Interviewer: The target is a response regulator from Alphaproteobacteria.

Target sequence: MRTIAVVDDSPSMLQGLGRLLSAHGFHVRTFASAEAFLEAYVECEADCLLLDIHLGGISGIDLQRQLIALGSELPVIMMTAIHNEVTRQEAFDAGCVAYLKKPFLSKLLIDAIGRIP

Starting nanobody, numbered sequentially: EVQLVESGGGLVQAGGSLRLFCAASGFTVSDFSIAWLRQAPGKRREWVATINSGGTTYYADSVKDRFTISRDNAKNTVSLQMNSLKPEDTAIYFCARLPSYRSRRRDDRRVYWGQGTQVTVSS

Here is the predicted structure of the unmutated complex.
């Protein structure tokens, strides 16, 4: 069973994604901030990180950069409700494996996770 | 059985140096990213340095230019050279094997920890 970590500062989004991913057979770990995830990163044993770009503290793109600096190879799927081309380019430059605009169809997320080996 | 055993800790004066060792068994250190983390009294465990399977090294800002992580493949060990030590470096130091996402084996996707070695830097 794969473990999906989810970082989003919206409690309703964490709850909704938790239910969706659990219904598709994933074990889900939710985090309300980038800082909370960084503290748990090594112990979390996640197979994939679903990461909101716009967080109240450290941004999702900054979190990805810090994970790379830690030597992490954890695959990251980024999501955002606020899209612009600069942010999209920064997300891919930071090395995310997929980028999803909110709201997105459940199938799009599940397919993106499925493409991770 | 995967095991990590830290050694080399001790008491040192500020400005001094120590070298920590992480002896690995049950896996080849060059197949994984190996990290050093530390936990000071009353504080959360914090990341210190990583060496990845390709030999690239990464450091926390607080230790950059003072600490050097290295790997000895013949001895299957990872070491942490700590120079210019400060009292705030006082902590229990742990090595950890980070998950390998290139492997389909579940045991390769687990984090393994050593038991830790105490470093005390006196002022």
């Amino acid at each position: 069973m794969r473990t999906i970590a989810v970082v989003d500062d919206s409690p309703s989004m964490l709850q909704g994604l938790g239910r969706l991913l659990s219904a598709h057979g994933f074990h889900v770990r939710t985090f309300a901030s980038a800082e909370a995830f960084l503290e748990a990163y090594v112990e979390c044993e996640a197979d994939c990180l679903l990461l909101d770009i716009h967080l109240g503290g450290i941004s999702g793109i900054d979190l990805q950069r810090q994970l790379i600096a830690l030597g992490s190879e954890l695959p990251v799927i980024m999501m955002t409700a606020i899209h612009n081309e600069v942010t999209r380019q920064e997300a891919f430059d930071a090395g995310c494996v997929a980028y999803l605009k909110k709201p997105f169809l459940s199938k799009l997320l599940i397919d993106a996770i499925g493409r991770i080996p | 059985e995967v095991q990590l055993v830290e050694s080399g800790g001790g008491l040192v004066q500020a400005g001094g140096s120590l070298r920590l060792f992480c002896a690995a068994s049950g896996f080849t250190v060059s197949d994984f990213s190996i990290a050093w983390l530390r936990q000071a009294p009353g504080k959360r465990r914090e990341w210190v340095a990583t060496i990845n399977s390709g030999g690239t090294t990464y450091y926390a800002d607080s230790v950059k230019d003072r600490f050097t992580i290295s790997r000895d493949n013949a001895k299957n060990t990872v070491s942490l050279q700590m120079n210019s030590l400060k009292p705030e470096d006082t902590a229990i130091y742990f090595c950890a094997r980070l998950p390998s996402y290139r492997s389909r084996r579940r045991d390769d996707r687990r984090v393994y920890w050593g038991q830790g070695t105490q470093v005390t830097v006196s002022s």

Designer: All structures and binding effects here are computed predictions, not experimental measurements.

Interviewer: The first step is Y101→K/R106→Y, in the binder's CDR3. Y101 hydrogen-bonds to the target's A46 backbone and rests against D47, E73, L74 and P75, while R106 forms a salt bridge with target D47. What happens?

Designer: Predicted binding is much weaker, and the model finds no reliable placement for the binder. Losing both the ring's packing and the salt bridge is a plausible cause. The starting design stays.

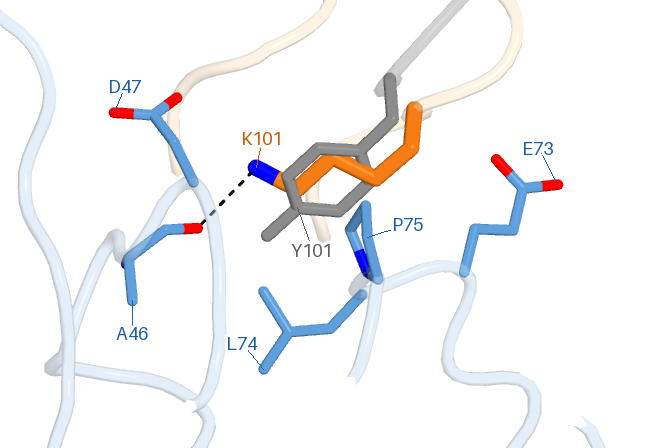
Y101→K is shown with the old side chain in gray, the new one in orange, and target A46, D47, E73, L74 and P75 in blue. Each close-up shows one of several predicted models, with close polar atoms joined by dashes; only those that persist from model to model count as bonds in the text.

Interviewer: What about Y58→G/V111→T? In CDR2, Y58 lies against target A69, L70 and G71. In CDR3, V111 contacts target V42 and E45, its backbone hydrogen-bonding to E45.

Designer: The pair is predicted to be advantageous and becomes the best design so far. G58 only grazes target A69. T111 keeps the V42 packing and E45 bond, adding a hydrogen bond to V42's backbone. Elsewhere, binder S33 bonds to the target's G71 backbone, and binder S100 to target E73. These polar gains may outweigh the lost tyrosine packing, though neither mutation can be credited alone.

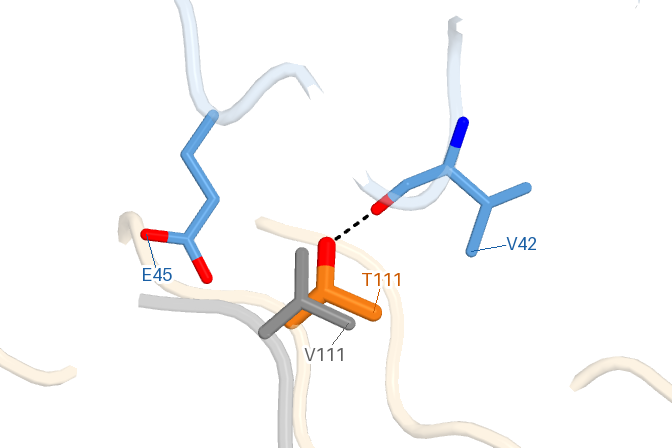
V111→T is shown beside target V42 and E45.

Interviewer: On that design comes T50→M/R109→W. T50, in CDR2, touches target L70 and hydrogen-bonds to its backbone. R109, in CDR3, bonds to the backbone of target P117.

Designer: This variant is far less likely to bind, by the model, and is dropped. Its position on the target is uncertain. Both replacements are bulkier and less polar, so they may sacrifice those hydrogen bonds without fitting in return.

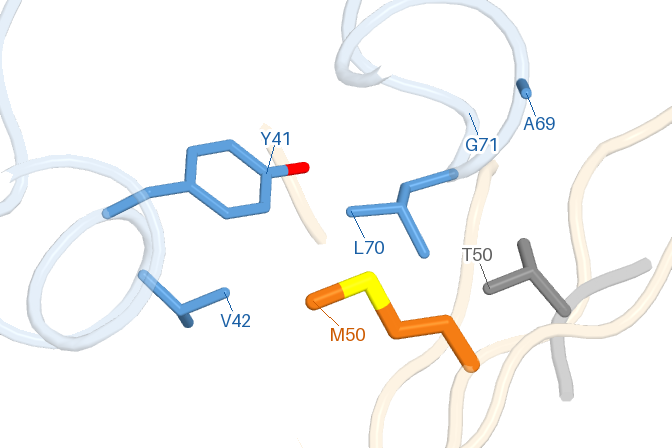
T50→M appears with target Y41, V42, A69, L70 and G71.

Interviewer: And Y101→I/R110→F, both in CDR3? Y101 has its original contacts plus a bond from its backbone to target E73, and R110 leans on target E45.

Designer: The combination is predicted to be severely damaging, with no convincing complex. Isoleucine may be unable to cover the target patch around L74 and P75 as a flat ring does. Removing a positive charge beside acidic E45 could also cost something.

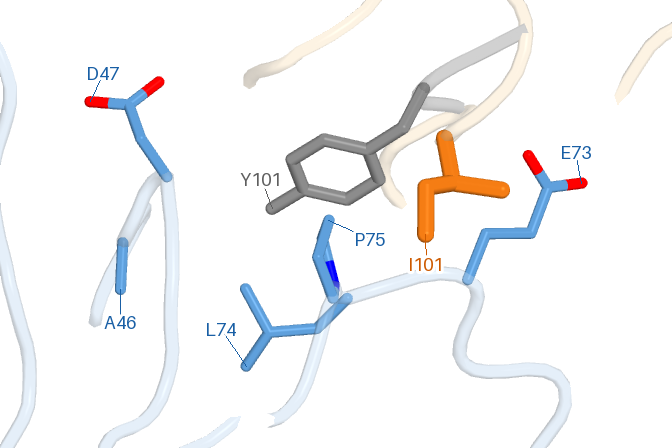
Y101→I is overlaid on the earlier design's pose, with target A46, D47, E73, L74 and P75.

Interviewer: How does L98→I/Y101→V fare? L98, also in CDR3, sits against target V42 and G71, and Y101 covers that L74 and P75 patch.

Designer: Predicted binding is far weaker than for the best design so far, and no new contacts can be trusted. Valine probably leaves much of the ring's space empty, while isoleucine branches closer to the backbone than leucine and may fit differently.

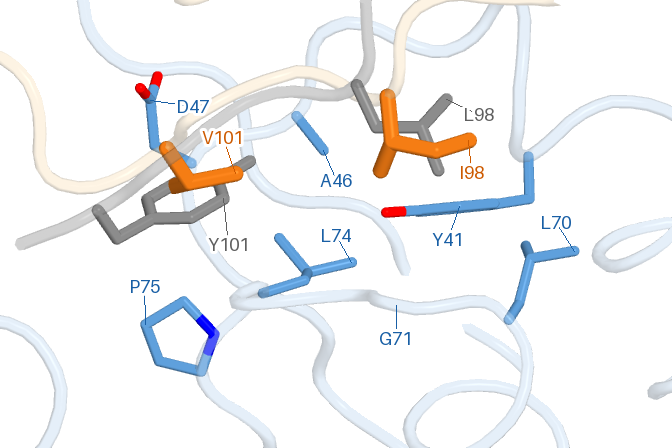
L98→I/Y101→V is drawn with target Y41, A46, D47, L70, G71, L74 and P75.

Interviewer: L98→G/Y101→R changes the same binder residues, starting from the same contacts. What follows?

Designer: By the model, it is much less likely to bind, and it has no settled arrangement. Arginine might seem suited to target D47 and E73, but charge may be no substitute for ring packing. Glycine also removes the side chain at 98, so the cause is ambiguous.

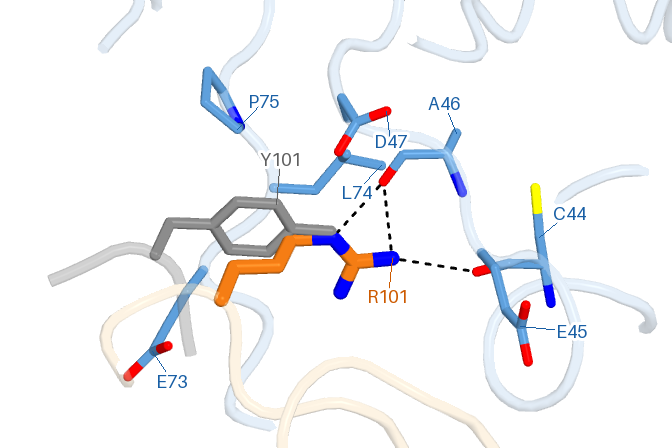
Y101→R is shown among target C44, E45, A46, D47, E73, L74 and P75.

Interviewer: Next is Y101→F alone. It takes the hydroxyl off the tyrosine that bonds to target A46 and lies against D47, E73, L74 and P75.

Designer: It is predicted to be tolerated, with about the same outcome, so the best design so far keeps tyrosine. F101 loses the A46 bond but retains the packing and its backbone bond to E73. Binder L37 gains contact with target V42 as binder T111 stops packing there. The hydroxyl appears dispensable when the ring remains.

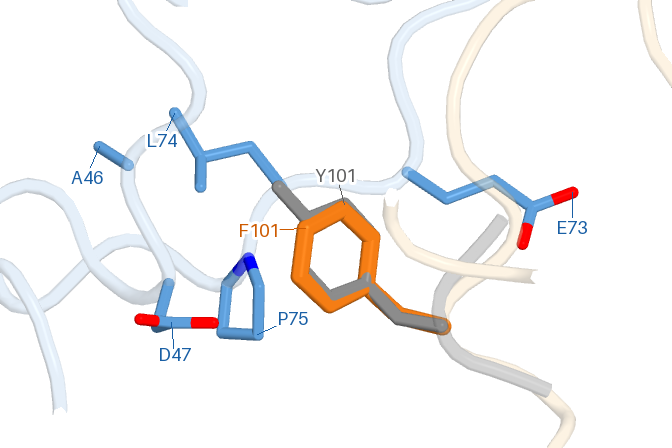
Y101→F appears beside target A46, D47, E73, L74 and P75.

Interviewer: What does L98→V do by itself, where the leucine meets target V42 and G71?

Designer: It makes predicted binding much weaker, and the binder no longer docks reliably. Here a single mutation is responsible. Valine is hydrophobic too, so that property alone seems insufficient at 98 in this design, but there are no dependable contacts to show why.

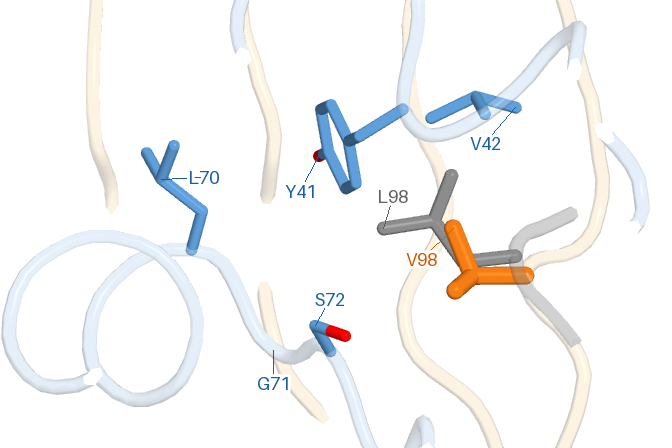
L98→V is drawn with target Y41, V42, L70, G71 and S72.

Interviewer: Consider Y101→I/R106→N, replacing the ring on target L74 and P75 and the arginine paired with target D47.

Designer: That step is predicted to be very damaging and yields no credible bound structure. Neutral asparagine cannot form a salt bridge, and isoleucine lacks an aromatic face. Either could loosen CDR3's hold around D47.

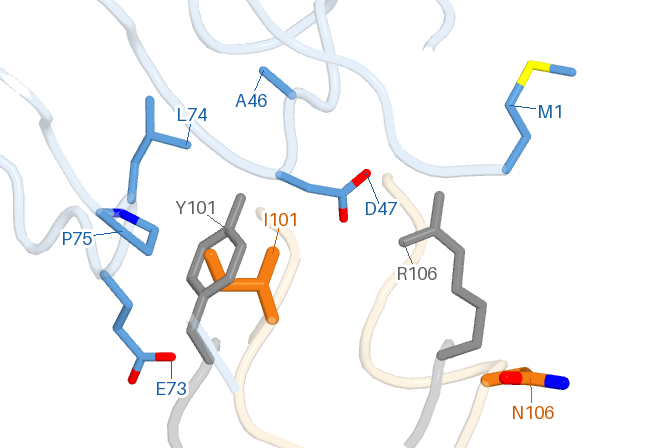
Y101→I/R106→N is shown with target M1, A46, D47, E73, L74 and P75.

Interviewer: And S33→L/Y101→V? S33, in CDR1, touches target G71 and hydrogen-bonds to its backbone, while Y101 occupies its usual patch.

Designer: The model rates it far less likely to bind and cannot place it with confidence. Leucine has no hydroxyl and may crowd the target's loop, while valine is probably too small to stand in for the ring.

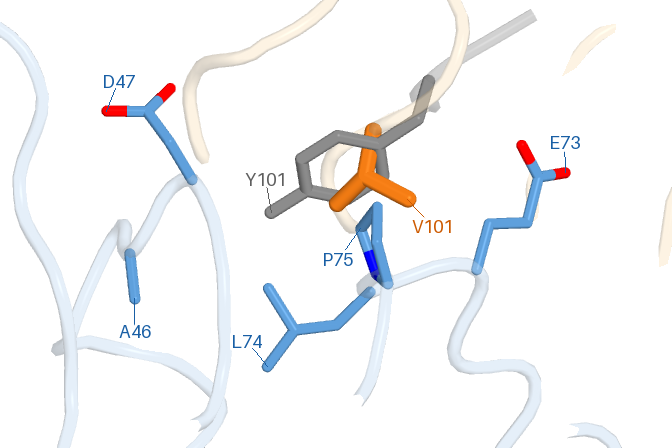
Y101→V is superimposed on the earlier design's pose, near target A46, D47, E73, L74 and P75.

Interviewer: Now S100→R, in CDR3, where the serine hydrogen-bonds to target E73.

Designer: Predicted binding is much stronger, making this the best design so far. The binder shifts, and R100 rests against E73. Binder S33 moves its hydrogen bond from the target's G71 backbone to that of L70. In the binder's framework, L37 gains packing with target V42 and E43, while R44 loses its salt bridge to target E39. A positive charge may suit this acidic surface, but R100 shows no salt bridge, so the gain may come from the overall reseating.

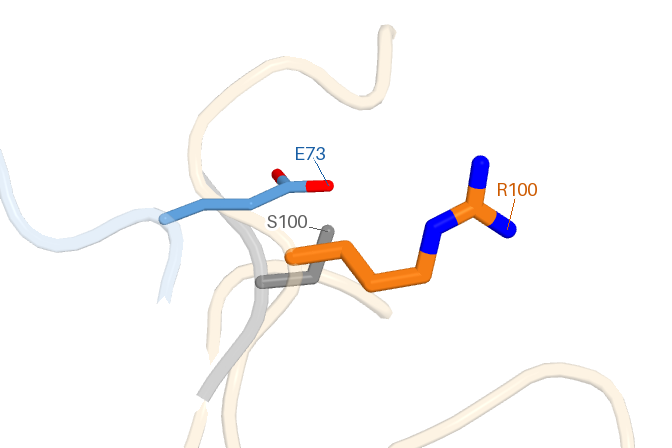
S100→R is shown next to target E73.

Interviewer: From there, what about L98→I/R100→Y? L98 now contacts target Y41 and V42, and R100 lies along target E73.

Designer: Together they are predicted to be highly damaging, leaving the complex poorly defined. Tyrosine removes the charge near E73, and isoleucine reshapes the contact at V42. Either might undo the new seating.

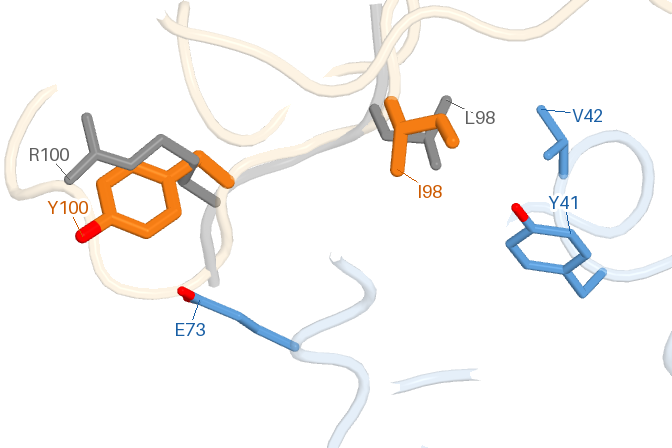
L98→I/R100→Y appears with target Y41, V42 and E73.

Interviewer: Then T50→Y/T111→H. Binder T50 now hydrogen-bonds to target Y41 and touches L70, and binder T111 sits against target E45.

Designer: Predicted binding is far weaker, although the binder still docks. Y50 trades the Y41 bond for one to the target's A69 backbone and lies on A69 and L70, while H111 stays against E45. Despite some gains elsewhere, binder L37 loses target E43 and binder W47 loses target L38. The larger side chains may ease the framework away from that helix.

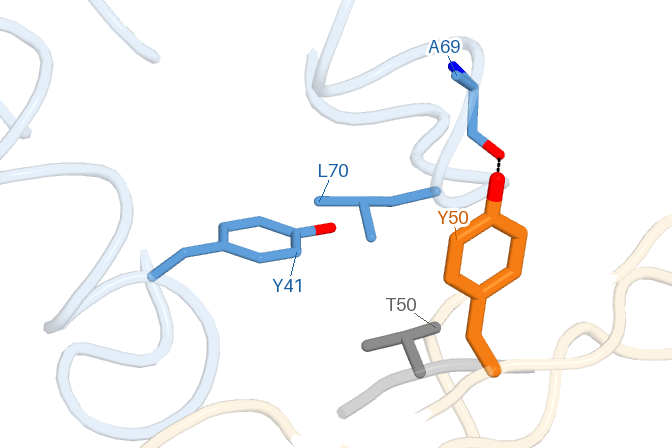
T50→Y is drawn beside target Y41, A69 and L70.

Interviewer: What comes of L98→T/Y101→F? L98 touches target Y41 and V42. Y101 bonds to target A46 and E73 and rests on E73, L74 and P75.

Designer: This variant is more likely to bind, by the model, and both mutations carry forward. T98 keeps only the V42 contact. F101 gives up the A46 bond and adds packing against target D47, while binder N52 stops packing against target L70. The contacts don't clearly explain the gain. Threonine resembles valine in shape, so its polarity, the shifted pose or the accompanying phenylalanine may account for the contrast with L98→V.

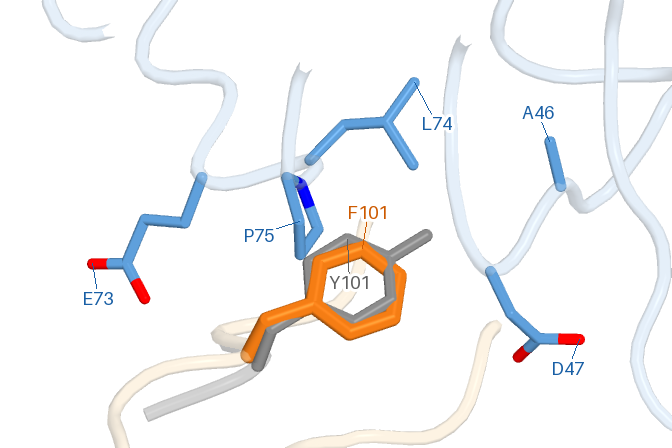
Y101→F is shown against target A46, D47, E73, L74 and P75.

Interviewer: R100→S/F101→Y restores the starting residues at those positions. R100 now only brushes target E73, and F101 lies against target D47, E73, L74 and P75.

Designer: Compared with the best design so far, predicted binding is much weaker. Yet S100 regains its hydrogen bond to E73, and Y101 its bond to target A46. Packing is lost between the ring and D47, and between binder E46 and target E39. Arginine's charge may matter more than its light contact suggests, though this step doesn't isolate it.

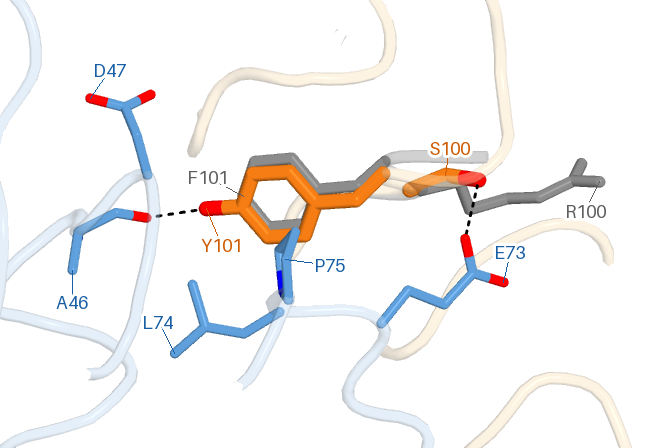
R100→S/F101→Y appears among target A46, D47, E73, L74 and P75.

Interviewer: How about G58→W, where the binder's glycine makes only glancing contact with target L70?

Designer: It is predicted to be strongly damaging, and no trustworthy pose emerges. The starting design accommodates tyrosine here, but tryptophan is larger and the binder has since shifted, so there may be too little room.

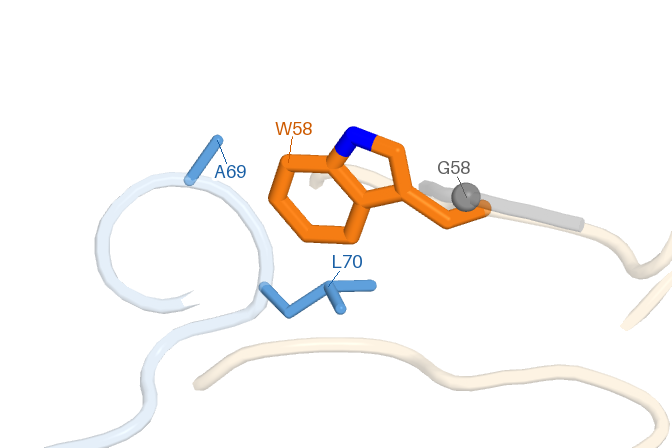
G58→W is drawn near target A69 and L70.

Interviewer: And A35→G, in CDR1? The alanine only just reaches target V42.

Designer: Predicted binding is weaker, so alanine stays. G35 makes no consistent contact with the target. The methyl group may fill a small gap or steady the binder's own strand, which glycine would make more flexible.

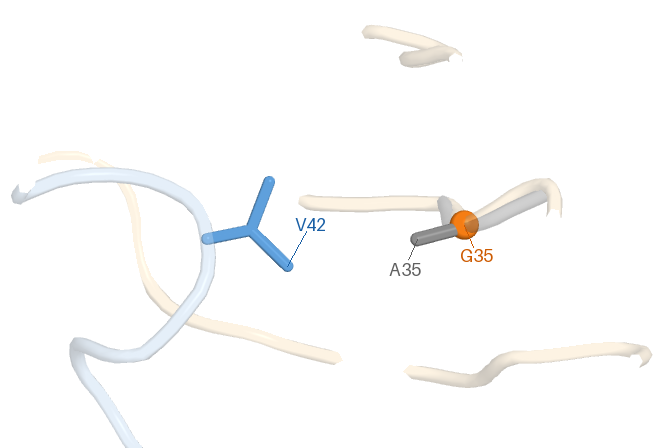
A35→G is shown with target V42.

Interviewer: What about N52→F/F101→W? N52, in CDR2, hydrogen-bonds to the target's A69 backbone, and F101 covers the patch around target L74 and P75.

Designer: The pair is far less likely to bind, by the model, with no clear docking position. Phenylalanine cannot supply asparagine's side-chain hydrogen bond, and tryptophan, though aromatic, may be too big for the patch.

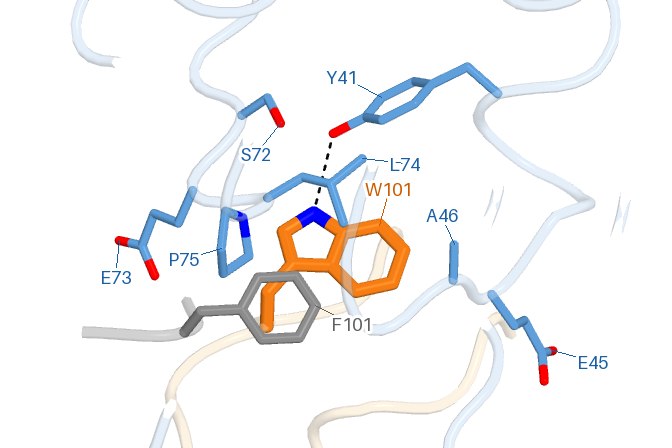
F101→W appears with target Y41, E45, A46, S72, E73, L74 and P75.

Interviewer: Next is S33→Y/F101→Y. Binder S33 bonds to the target's L70 backbone, and F101 has the same contacts as before.

Designer: Predicted binding is much weaker, and the modelled interface is unreliable. Tyrosine at 101 docks in earlier designs, so suspicion falls on a bulky ring at 33, close to the target's backbone, although both mutations may contribute.

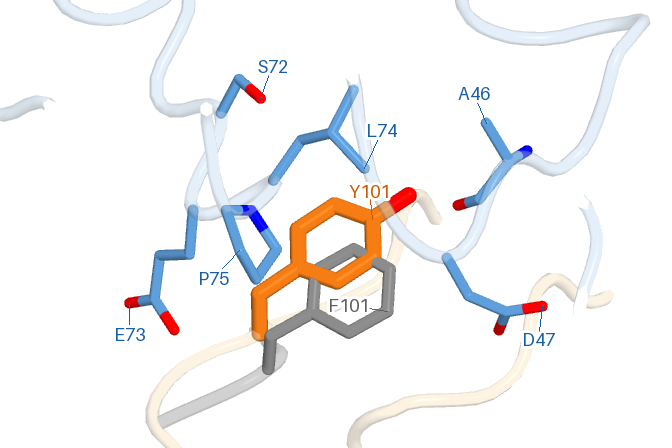
F101→Y is laid over the earlier design's pose, with target A46, D47, S72, E73, L74 and P75.

Interviewer: Which design is best overall?

Designer: The one carrying Y58→G/L98→T/S100→R/Y101→F/V111→T. Its predicted binding is far stronger than the starting design's, and its interface is modelled with confidence.

Final sequence: EVQLVESGGGLVQAGGSLRLFCAASGFTVSDFSIAWLRQAPGKRREWVATINSGGTTGYADSVKDRFTISRDNAKNTVSLQMNSLKPEDTAIYFCARTPRFRSRRRDDRRTYWGQGTQVTVSS

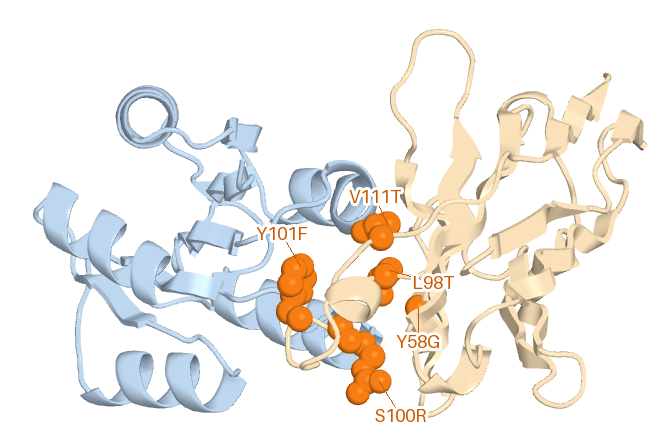
The whole final complex is shown with the target in pale blue, the binder in pale orange, and side chains that differ from the start as orange spheres.

Interviewer: So what does this target want from a binder?

Designer: The predictions favor phenylalanine or tyrosine at binder position 101, lying against target E73, L74 and P75, with arginine beside it at 100. They favor small polar residues at binder 33, 50 and 52, hydrogen-bonding to the target's L70 backbone, Y41 and A69 backbone respectively. The binder's hydrophobic framework residues L37, W47 and W113 cover the target helix around V42, although no step tests them. Binder T98 and T111 meet target V42 and E45, each having arrived with a partner mutation.

The predictions argue against tryptophan at binder 58, glycine at 35 and, at least in the earlier pose, valine at 98. With less certainty, because the evidence comes from paired mutations, they also disfavor bulky residues at 33, 50 and 52, aliphatic, positively charged or oversized side chains at 101, and removing the CDR3 arginines that face this acidic surface.